Editing a nanobody against a bacterial MoaD/ThiS family protein

The target is a bacterial MoaD/ThiS family protein: MKIKVELKGFPIVSDVIGKKSLELDIDGRTLSDVIENLIGLYGTKVKEAFYDEKGRFDPIIQVALNGKTFVSPEEFGRPILQDGDTVAFLLLLAGG

The starting nanobody, numbered sequentially along its chain, is: QVQLVETGGGLVQAGGSLRLSCAASGSTSGILAMGWFRQAPGKEREFVATISWSSGRAYYADSVKGRFTISRDNGKNMVYLQMHSLKPEDTAIYYCAAARKNEDRPGVSDWYWGQGTQVTVSS

Predicted structure:
């Protein structure tokens, strides 16, 4: 399925990728699938931007679905994504 | 219900240094991030730096990279902004901010602001 990813509010990843938005073609329906796809495409610096040293998703990163719904990390394994959905990653207390 | 109090502002010559401090009190156990914003006269408040409360990872606006360092002391509920190589353009009121998790809405955070501290950089 096709998922649009917005990185405007997450410059450490957008700088590594060289893009502020992109479209992914993923085989899954979860936010974990999106994150794993990004890591697979762009390498371990992307993984280090999302996770702390203990492998936990850093809560400074806010995740929004379709500009309407915030998704907590406990929900990243749930199959909530639909084709054409937009996922935004944003740093808390950042302006761009 | 987080209260934030900034200290350390003042007047300094260009090229000089200052260290700002911010003390958090109240419901601090849910803090996810703390940061600094600034507002110059006639301008909108702008992002300066943010730090993850759990990981300690720091993020900066391009205009301050390499000159400013944000740090935290979780045990004292303190965040700091060490400023070096100050320029007249850094003149602003500097505000401490905290983002605290919303216990009733998973994935949502609430933002709290300090009263601000004046930094004036003379040429």
């Amino acid at each position: 399925m096709k998922i649009k990813v917005e990185l405007k509010g997450f410059p450490i990843v957008s700088d590594v990728i060289g893009k502020k938005s992109l479209e992914l073609d993923i085989d899954g329906r979860t936010l974990s699938d999106v994150i794993e796809n990004l890591i697979g495409l762009y390498g371990t610096k992307v993984k280090e931007a999302f996770y702390d040293e203990k492998g936990r998703f850093d809560p400074i990163i806010q995740v929004a679905l379709n500009g309407k719904t915030f998704v907590s990390p406990e929900e990243f394994g749930r199959p909530i994504l639909q084709d054409g959905d937009t996922v935004a990653f944003l740093l808390l207390l950042a302006g761009g | 219900q987080v209260q934030l109090v900034e200290t350390g502002g003042g007047l300094v010559q260009a090229g000089g240094s200052l260290r700002l401090s911010c003390a958090a009190s109240g419901s601090t156990s849910g803090i996810l991030a703390m940061g600094w914003f600034r507002q110059a006269p006639g301008k909108e408040r702008e992002f300066v730096a943010t730090i993850s409360w759990s990981s300690g990872r720091a993020y900066y606006a391009d205009s301050v990279k390499g000159r400013f360092t944000i740090s935290r002391d979780n045990g004292k509920n303190m965040v700091y902004l060490q400023m070096h190589s100050l320029k007249p353009e850094d003149t602003a009121i500097y505000y401490c901010a905290a983002a605290r998790k919303n216990e009733d809405r998973p994935g949502v955070s609430d933002w709290y602001w300090g009263q601000g501290t004046q930094v004036t950089v003379s040429s």

All structures and binding effects described here are computed predictions, and none has been measured.

Round 1. The binder edits Tyr59Leu in CDR2 and Ser109Asp in CDR3 are expected to hurt binding greatly. In the starting design, Tyr59 rests against the target's Ile12, Ile60 and Leu91, and Ser109 meets its Leu92. The variant cannot be placed reliably on the target. Leucine may cover that hydrophobic patch less well than a broad ring, though the two edits cannot be separated. The starting design remains the baseline.

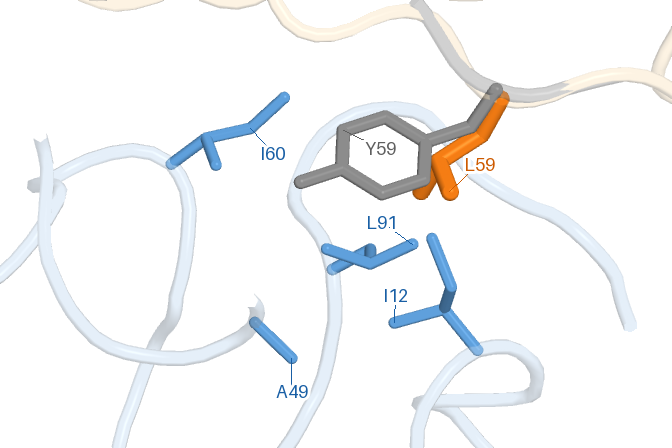
Tyr59Leu overlaid on the earlier pose, with the old side chain gray, the new one orange, and target Ile12, Ala49, Ile60 and Leu91 blue. Only one of the repeated predictions is pictured each time, with dashes for its possible hydrogen bonds; the discussion ignores those that don't recur across predictions.

Round 2. Gly35Phe in CDR1 and Ser52Tyr in CDR2 are expected to hurt badly. The binder's Ser52 hydrogen-bonds to target Asp58 and lies against target Ile60, while Gly35 only grazes target Leu93. No trustworthy complex emerges, perhaps because these sites lack room for aromatic rings. Neither edit is kept.

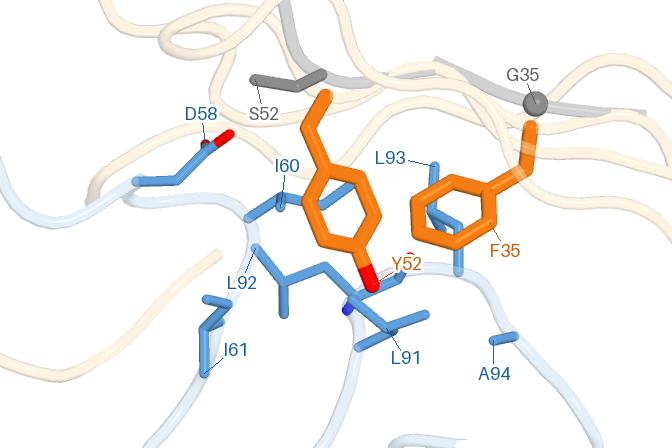
Ser52Tyr and Gly35Phe overlaid on the earlier pose, near target Asp58, Ile60 and Leu93.

Round 3. Combining Thr50Phe and Arg57Trp in CDR2 with Pro106Arg in CDR3 is expected to hurt severely. In the baseline, Thr50 and Arg57 hydrogen-bond to the target backbone at Leu92 and Glu48, respectively, and Pro106 brushes target Phe70 and Ser72. The new arrangement is uncertain, but phenylalanine has no hydroxyl to reproduce threonine's bond. The baseline stands.

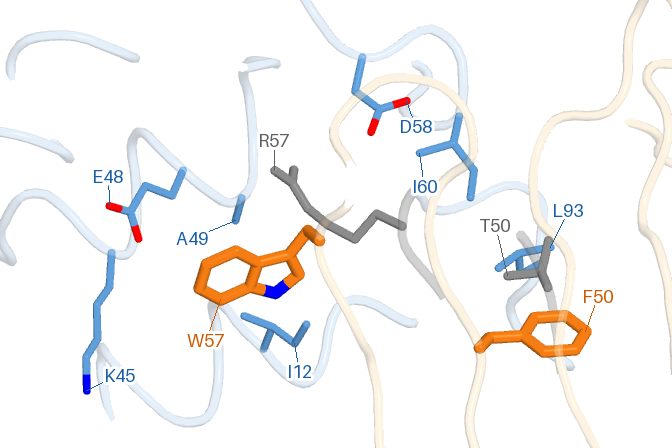
Arg57Trp and Thr50Phe, with target Ile12, Glu48, Ile60 and Leu93.

Round 4. Ser52Asn, Ser54Arg and Arg57Phe, all in CDR2, are expected to hurt by a wide margin. They replace the binder's hydrogen-bonding Ser52 and Arg57, along with a serine that just reaches target Asp58 and Pro59. Disturbed polar contacts are a plausible cause, though there is no dependable pose to inspect. The edits are dropped.

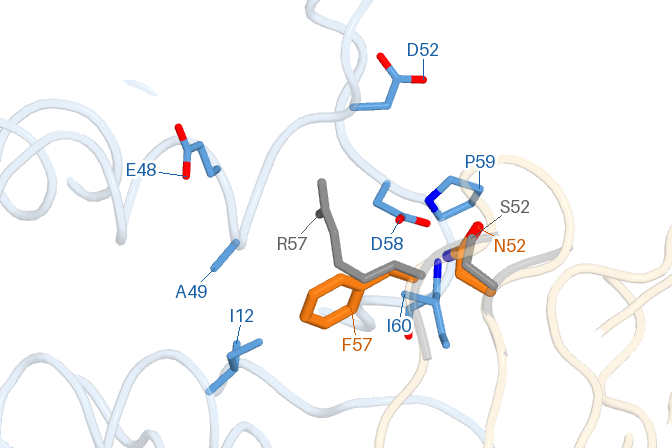
Arg57Phe and Ser52Asn overlaid on the earlier pose, beside target Glu48, Asp58 and Ile60.

Round 5. With Ile51Thr and Arg57Gly in CDR2 and Ala98Val in CDR3, the change is expected to hurt greatly. The binder's Ile51 and Ala98 make only glancing contact with target Ile60 and Leu93. The variant has no convincing placement, and removing the arginine that reaches target Glu48 may contribute. The starting design is still the baseline.

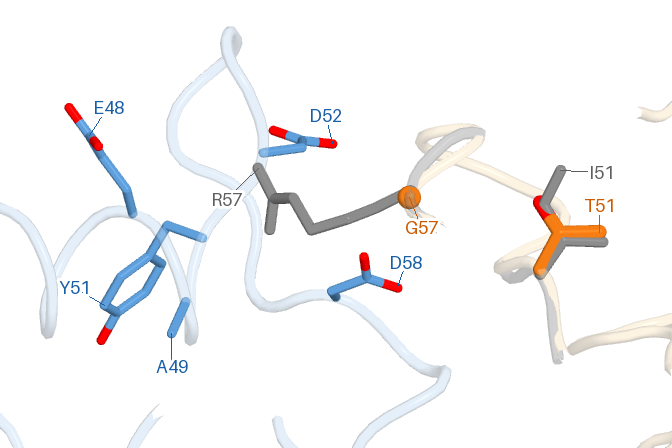
Arg57Gly and Ile51Thr overlaid on the earlier pose, with target Glu48, Ala49 and Asp58.

Round 6. Ser54Met in CDR2 and Trp111Phe in CDR3 are expected to help. Where serine hardly reaches the target, methionine lies against its Asp52, Arg56, Asp58 and Pro59. The binder's Phe111 keeps tryptophan's contact with target Leu93 and adds Leu92. A longer side chain at 54 and a compact ring at 111 may each fit the surface better, so neither gets sole credit. Both enter the baseline.

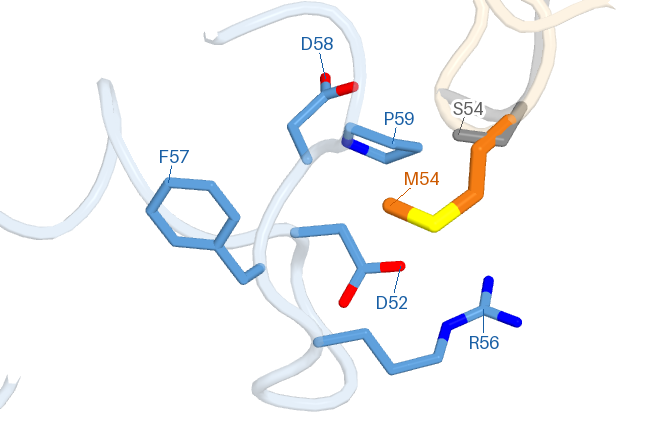
Ser54Met among target Asp52, Arg56, Phe57, Asp58 and Pro59.

Round 7. Together, Met54Gln in CDR2 and Ser109Asp and Phe111Tyr in CDR3 are expected to help. Gln54 retains methionine's contact with target Arg56 and Pro59, stops packing against Asp58, and hydrogen-bonds to the target's Asp52 and Phe57 backbone. An amide plausibly suits this polar loop better than a thioether. Tyr111 still lies against target Leu92 and Leu93 and adds a hydrogen bond to the latter's backbone. Asp109 loses serine's contact with target Leu92, but the binder's Val108 shifts there from target Phe70. Binder Pro106 now meets Phe70, and binder Thr50 gains target Leu91. All three edits are carried forward, their individual shares unknown.

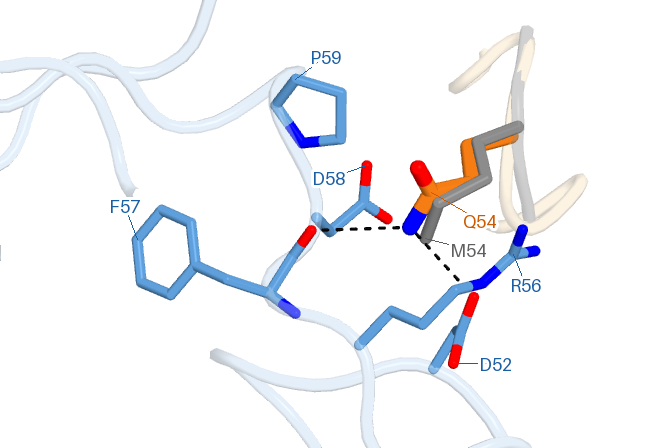
Met54Gln with target Asp52, Arg56, Phe57, Asp58 and Pro59.

Round 8. Ser55Pro in CDR2, with Ala97Thr and Tyr111Ser in CDR3, is expected to hurt sharply. The baseline's Ser55 hydrogen-bonds to target Asp58, while its Ala97 and Tyr111 touch target Leu93. No reliable pose results. Proline lacks the hydroxyl and serine lacks the ring, so both regions may suffer. The baseline is unchanged.

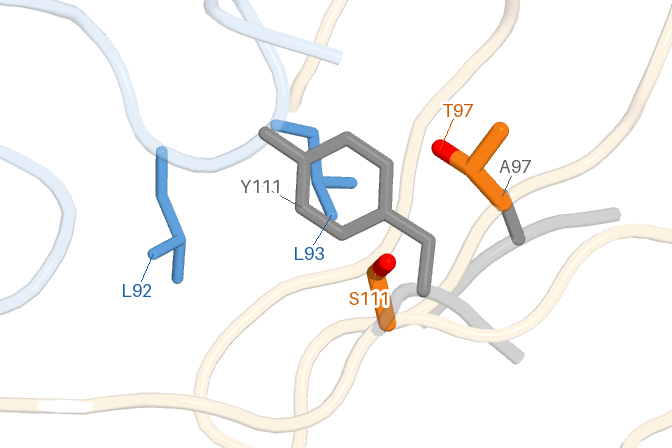
Tyr111Ser and Ala97Thr beside target Leu92 and Leu93.

Round 9. The set of Gln54Ser and Arg57Thr in CDR2 and Lys101Gly in CDR3 is expected to hurt greatly. Both shortened CDR2 side chains merely skim the target around Asp58, giving up the hydrogen bonds to its Asp52, Phe57 and Glu48, which suggests that reach matters. Binder position 101 has no stable contact before or after. Tyr111 also loses its bond to target Leu93, and new contacts with target Ser72 and Gln62 apparently do not compensate. The set is discarded.

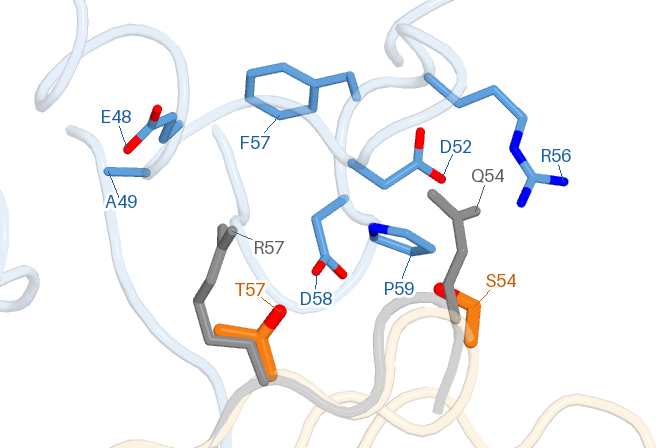
Gln54Ser and Arg57Thr with target Glu48, Asp52, Phe57 and Asp58.

Round 10. Leu32Phe in CDR1, Ser55Asn in CDR2 and Tyr111Val in CDR3 are expected to hurt badly. Phe32 adds target Ile60 to leucine's contacts with Pro59 and Leu92, and Asn55 preserves the bond to target Asp58. Val111, however, retains only packing against target Leu93. Despite some gains elsewhere, the hydrogen bonds from binder Thr50 to target Leu92 and from binder Gln54 to target Asp52 disappear. These losses may outweigh the gains, and the baseline holds.

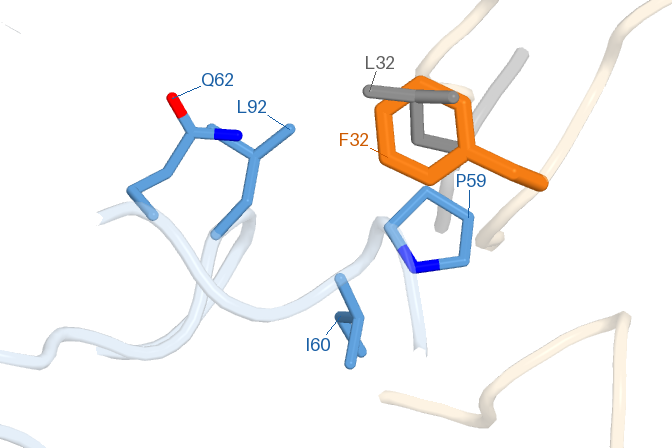
Leu32Phe near target Pro59, Ile60, Gln62 and Leu92.

Round 11. Introducing Gln54Trp in CDR2 with Val108Leu and Tyr111Met in CDR3 is expected to hurt severely. Trp54 still bonds to target Asp52 but misses the Phe57 backbone. Leu108 and Met111 both lose target Leu92, Met111 lacks tyrosine's backbone bond, and the binder's Thr50 loses its own. The hold around target Leu92 seems to loosen, and nothing is kept.

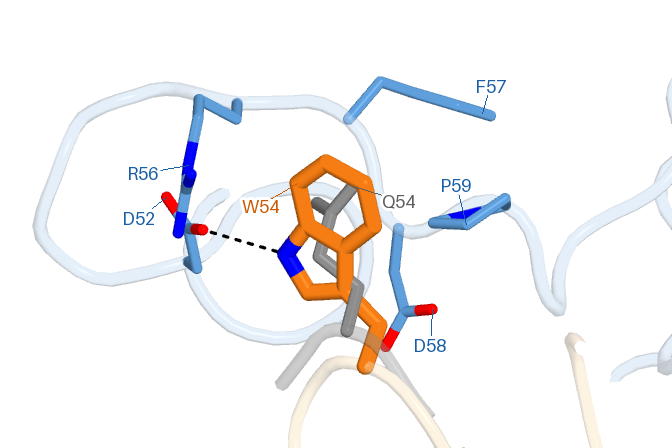
Gln54Trp among target Asp52, Arg56, Phe57 and Pro59.

Round 12. Gln54Ser and Arg57Ile in CDR2, plus Lys101Gln in CDR3, are expected to hurt greatly. The binder's Lys101 has no lasting target contact, so suspicion falls on removing the long polar side chains that bond to target Asp52, Phe57 and Glu48. The modelled complex is too uncertain to confirm this. The baseline stays.

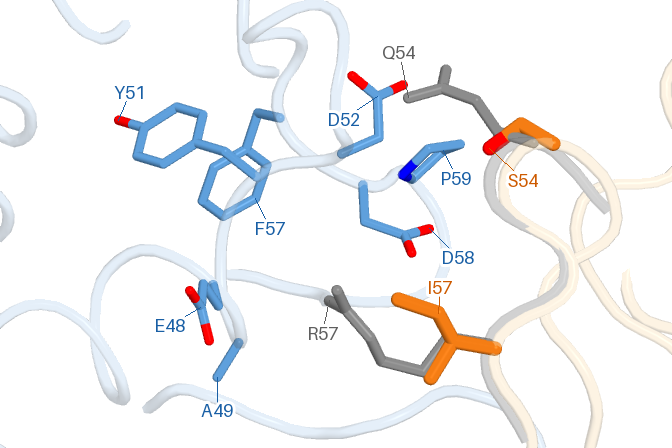
Gln54Ser and Arg57Ile with target Glu48, Asp52, Phe57 and Asp58.

Round 13. Leu32Phe in CDR1 joins Ser52Lys and Ser55Asn in CDR2, a combination expected to hurt heavily. Both baseline serines hydrogen-bond to target Asp58, and Leu32 touches target Pro59 and Leu92. Lysine could complement the aspartate's charge, but may be too long for this site. With no credible pose, the cause stays open, and the edits are set aside.

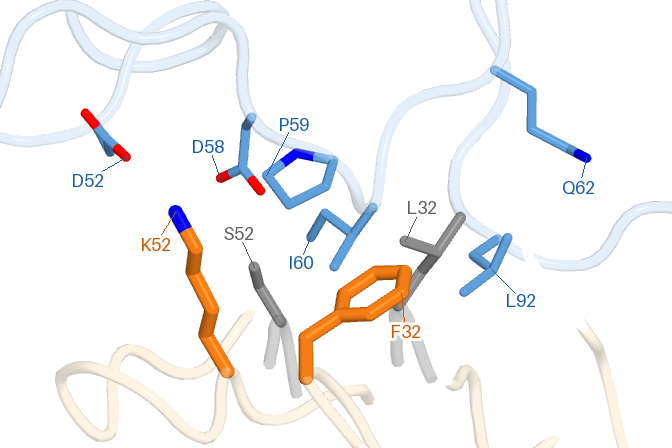
Ser52Lys and Leu32Phe near target Asp58, Pro59, Ile60 and Leu92.

Round 14. Gly35Glu in CDR1, Ser52Thr in CDR2 and Ala98Met in CDR3 are expected to hurt badly. The binder's Gly35 and Ala98 sit at the fringe of target Leu93, where charge or bulk may fit poorly. Threonine keeps a hydroxyl for target Asp58 but adds a branch. The variant's contacts cannot be read reliably, and the baseline is retained.

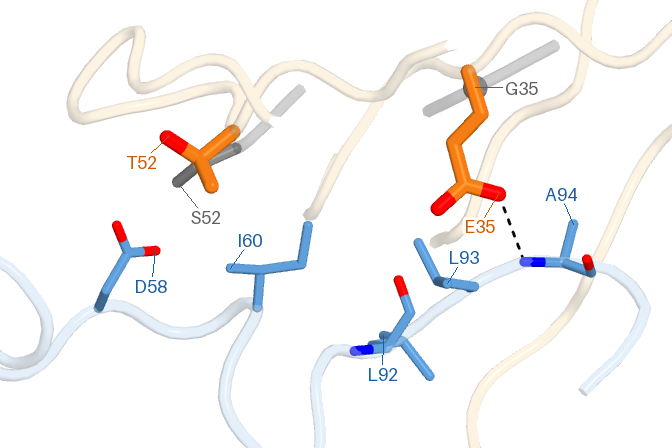
Ser52Thr and Gly35Glu with target Asp58, Ile60 and Leu93.

Round 15. Making Thr50Arg and Tyr59Lys in CDR2 alongside Gly107Tyr in CDR3 is expected to hurt greatly. Arg50 touches target Ile60 and Leu93 but lacks threonine's backbone bond. Lys59 leaves target Ile12, Ile60 and Leu91 for Pro11. Tyr107 rests on target Phe70, which glycine only brushes, while binder Phe47 and Ala97 lose target Leu93. Positive charges probably suit this hydrophobic surface poorly. None of the edits survives.

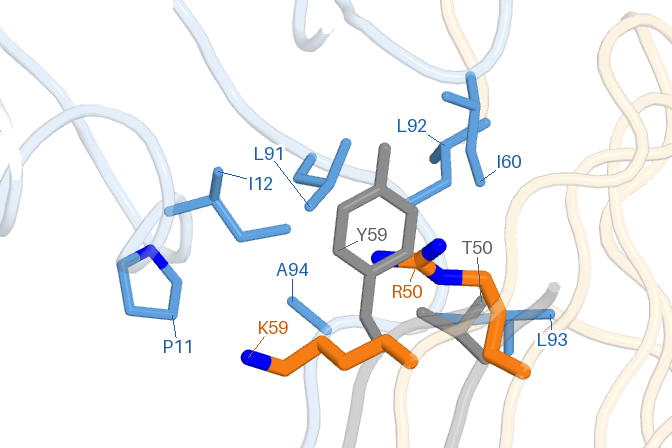
Thr50Arg and Tyr59Lys with target Pro11, Ile12, Ile60, Leu91 and Leu93.

Round 16. Ser55Ile and Arg57Tyr in CDR2 and Ala99Pro in CDR3 are expected to hurt severely. They replace the binder's hydrogen-bond partners for target Asp58 and Glu48, and an alanine nestled against target Leu92 and Leu93. No clear binding arrangement is found. Lost polar contacts or proline's backbone constraint could be responsible, and the baseline stands.

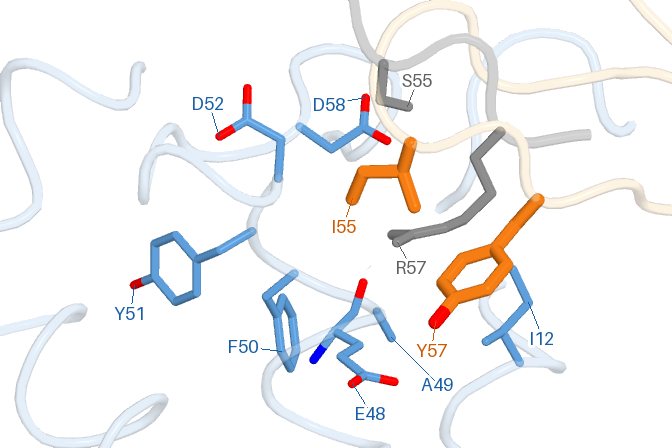
Arg57Tyr and Ser55Ile near target Ile12, Glu48, Asp52 and Asp58.

Round 17. Pairing Gly35Ser in CDR1 with Tyr111Phe in CDR3 is expected to hurt greatly. Ser35 loses glycine's faint touch on target Leu93. Phe111 keeps target Leu92 and Leu93 and adds Ala94, but cannot form tyrosine's backbone bond. The binder's Thr50 also loses its hydrogen bond, and Pro106 leaves target Phe70. Because phenylalanine is tolerated in round 6, the missing hydroxyl may be only part of the explanation. Both edits are dropped.

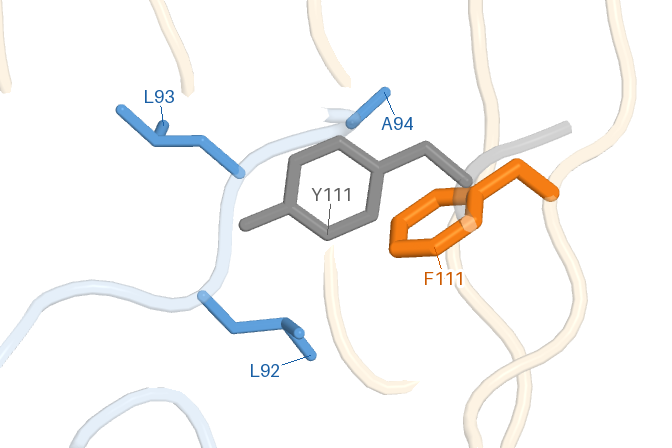
Tyr111Phe beside target Leu92, Leu93 and Ala94.

Round 18. Leu32Tyr in CDR1 and Ala99Asp in CDR3 are expected to hurt badly. Both keep their target neighbours, Pro59 and Leu92 for Tyr32, and Leu92 and Leu93 for Asp99. Yet binder Thr50 loses target Leu91 and its bond to Leu92, and binder Ala97 loses target Leu93. A carboxylate pressed against leucines probably pays a cost for shedding water, though the larger ring may also contribute. The baseline is unchanged.

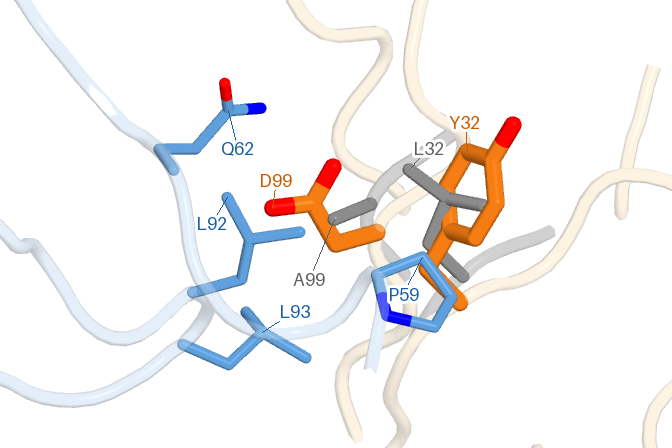
Leu32Tyr and Ala99Asp with target Pro59, Gln62, Leu92 and Leu93.

The best design overall is the baseline from round 7: QVQLVETGGGLVQAGGSLRLSCAASGSTSGILAMGWFRQAPGKEREFVATISWQSGRAYYADSVKGRFTISRDNGKNMVYLQMHSLKPEDTAIYYCAAARKNEDRPGVDDYYWGQGTQVTVSS

It differs from the start by Ser54Gln, Ser109Asp and Trp111Tyr. Its interface is modelled with confidence, and it is predicted to bind far better than the starting design.

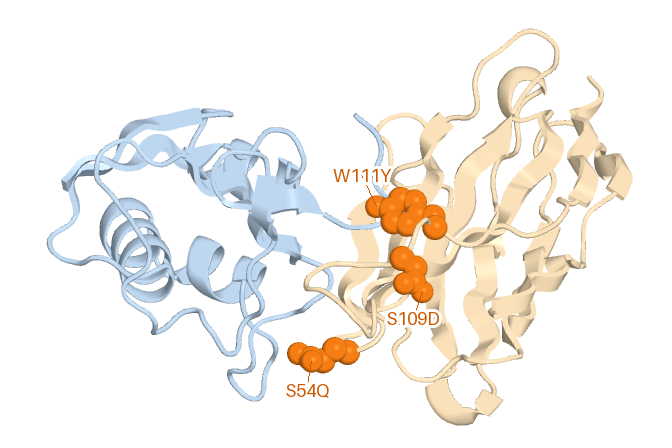
The whole final complex, with the target pale blue, the binder pale orange, and the side chains that differ from the start as orange spheres.

The predictions favor a hydrophobic cradle around the target's Leu92 and Leu93. The binder builds it from framework rings at Phe37 and Phe47, small side chains at Ala97 and Ala99, and aliphatic ones at Leu32 and Val108. Its Thr50 and Tyr111 combine packing with hydrogen bonds to the target backbone. Nearby, the ring of binder Tyr59 covers target Ile12, Ile60 and Leu91.

For the target's polar loop, the predictions favor hydrogen-bonding side chains of suitable length in CDR2. These are small serines at binder positions 52 and 55 for target Asp58, and a longer glutamine at 54 for target Asp52 and the Phe57 backbone. An arginine at binder position 57 reaches the target's neighbouring helix at Glu48.

Every round changes several residues, so the warnings apply to combinations. The predictions disfavor those that enlarge binder Gly35 or Ser52, replace its Ser55 or Arg57, put a ring at 32, remove the ring at 111, or bring charge to the hydrophobic contacts at binder positions 50, 59 and 99.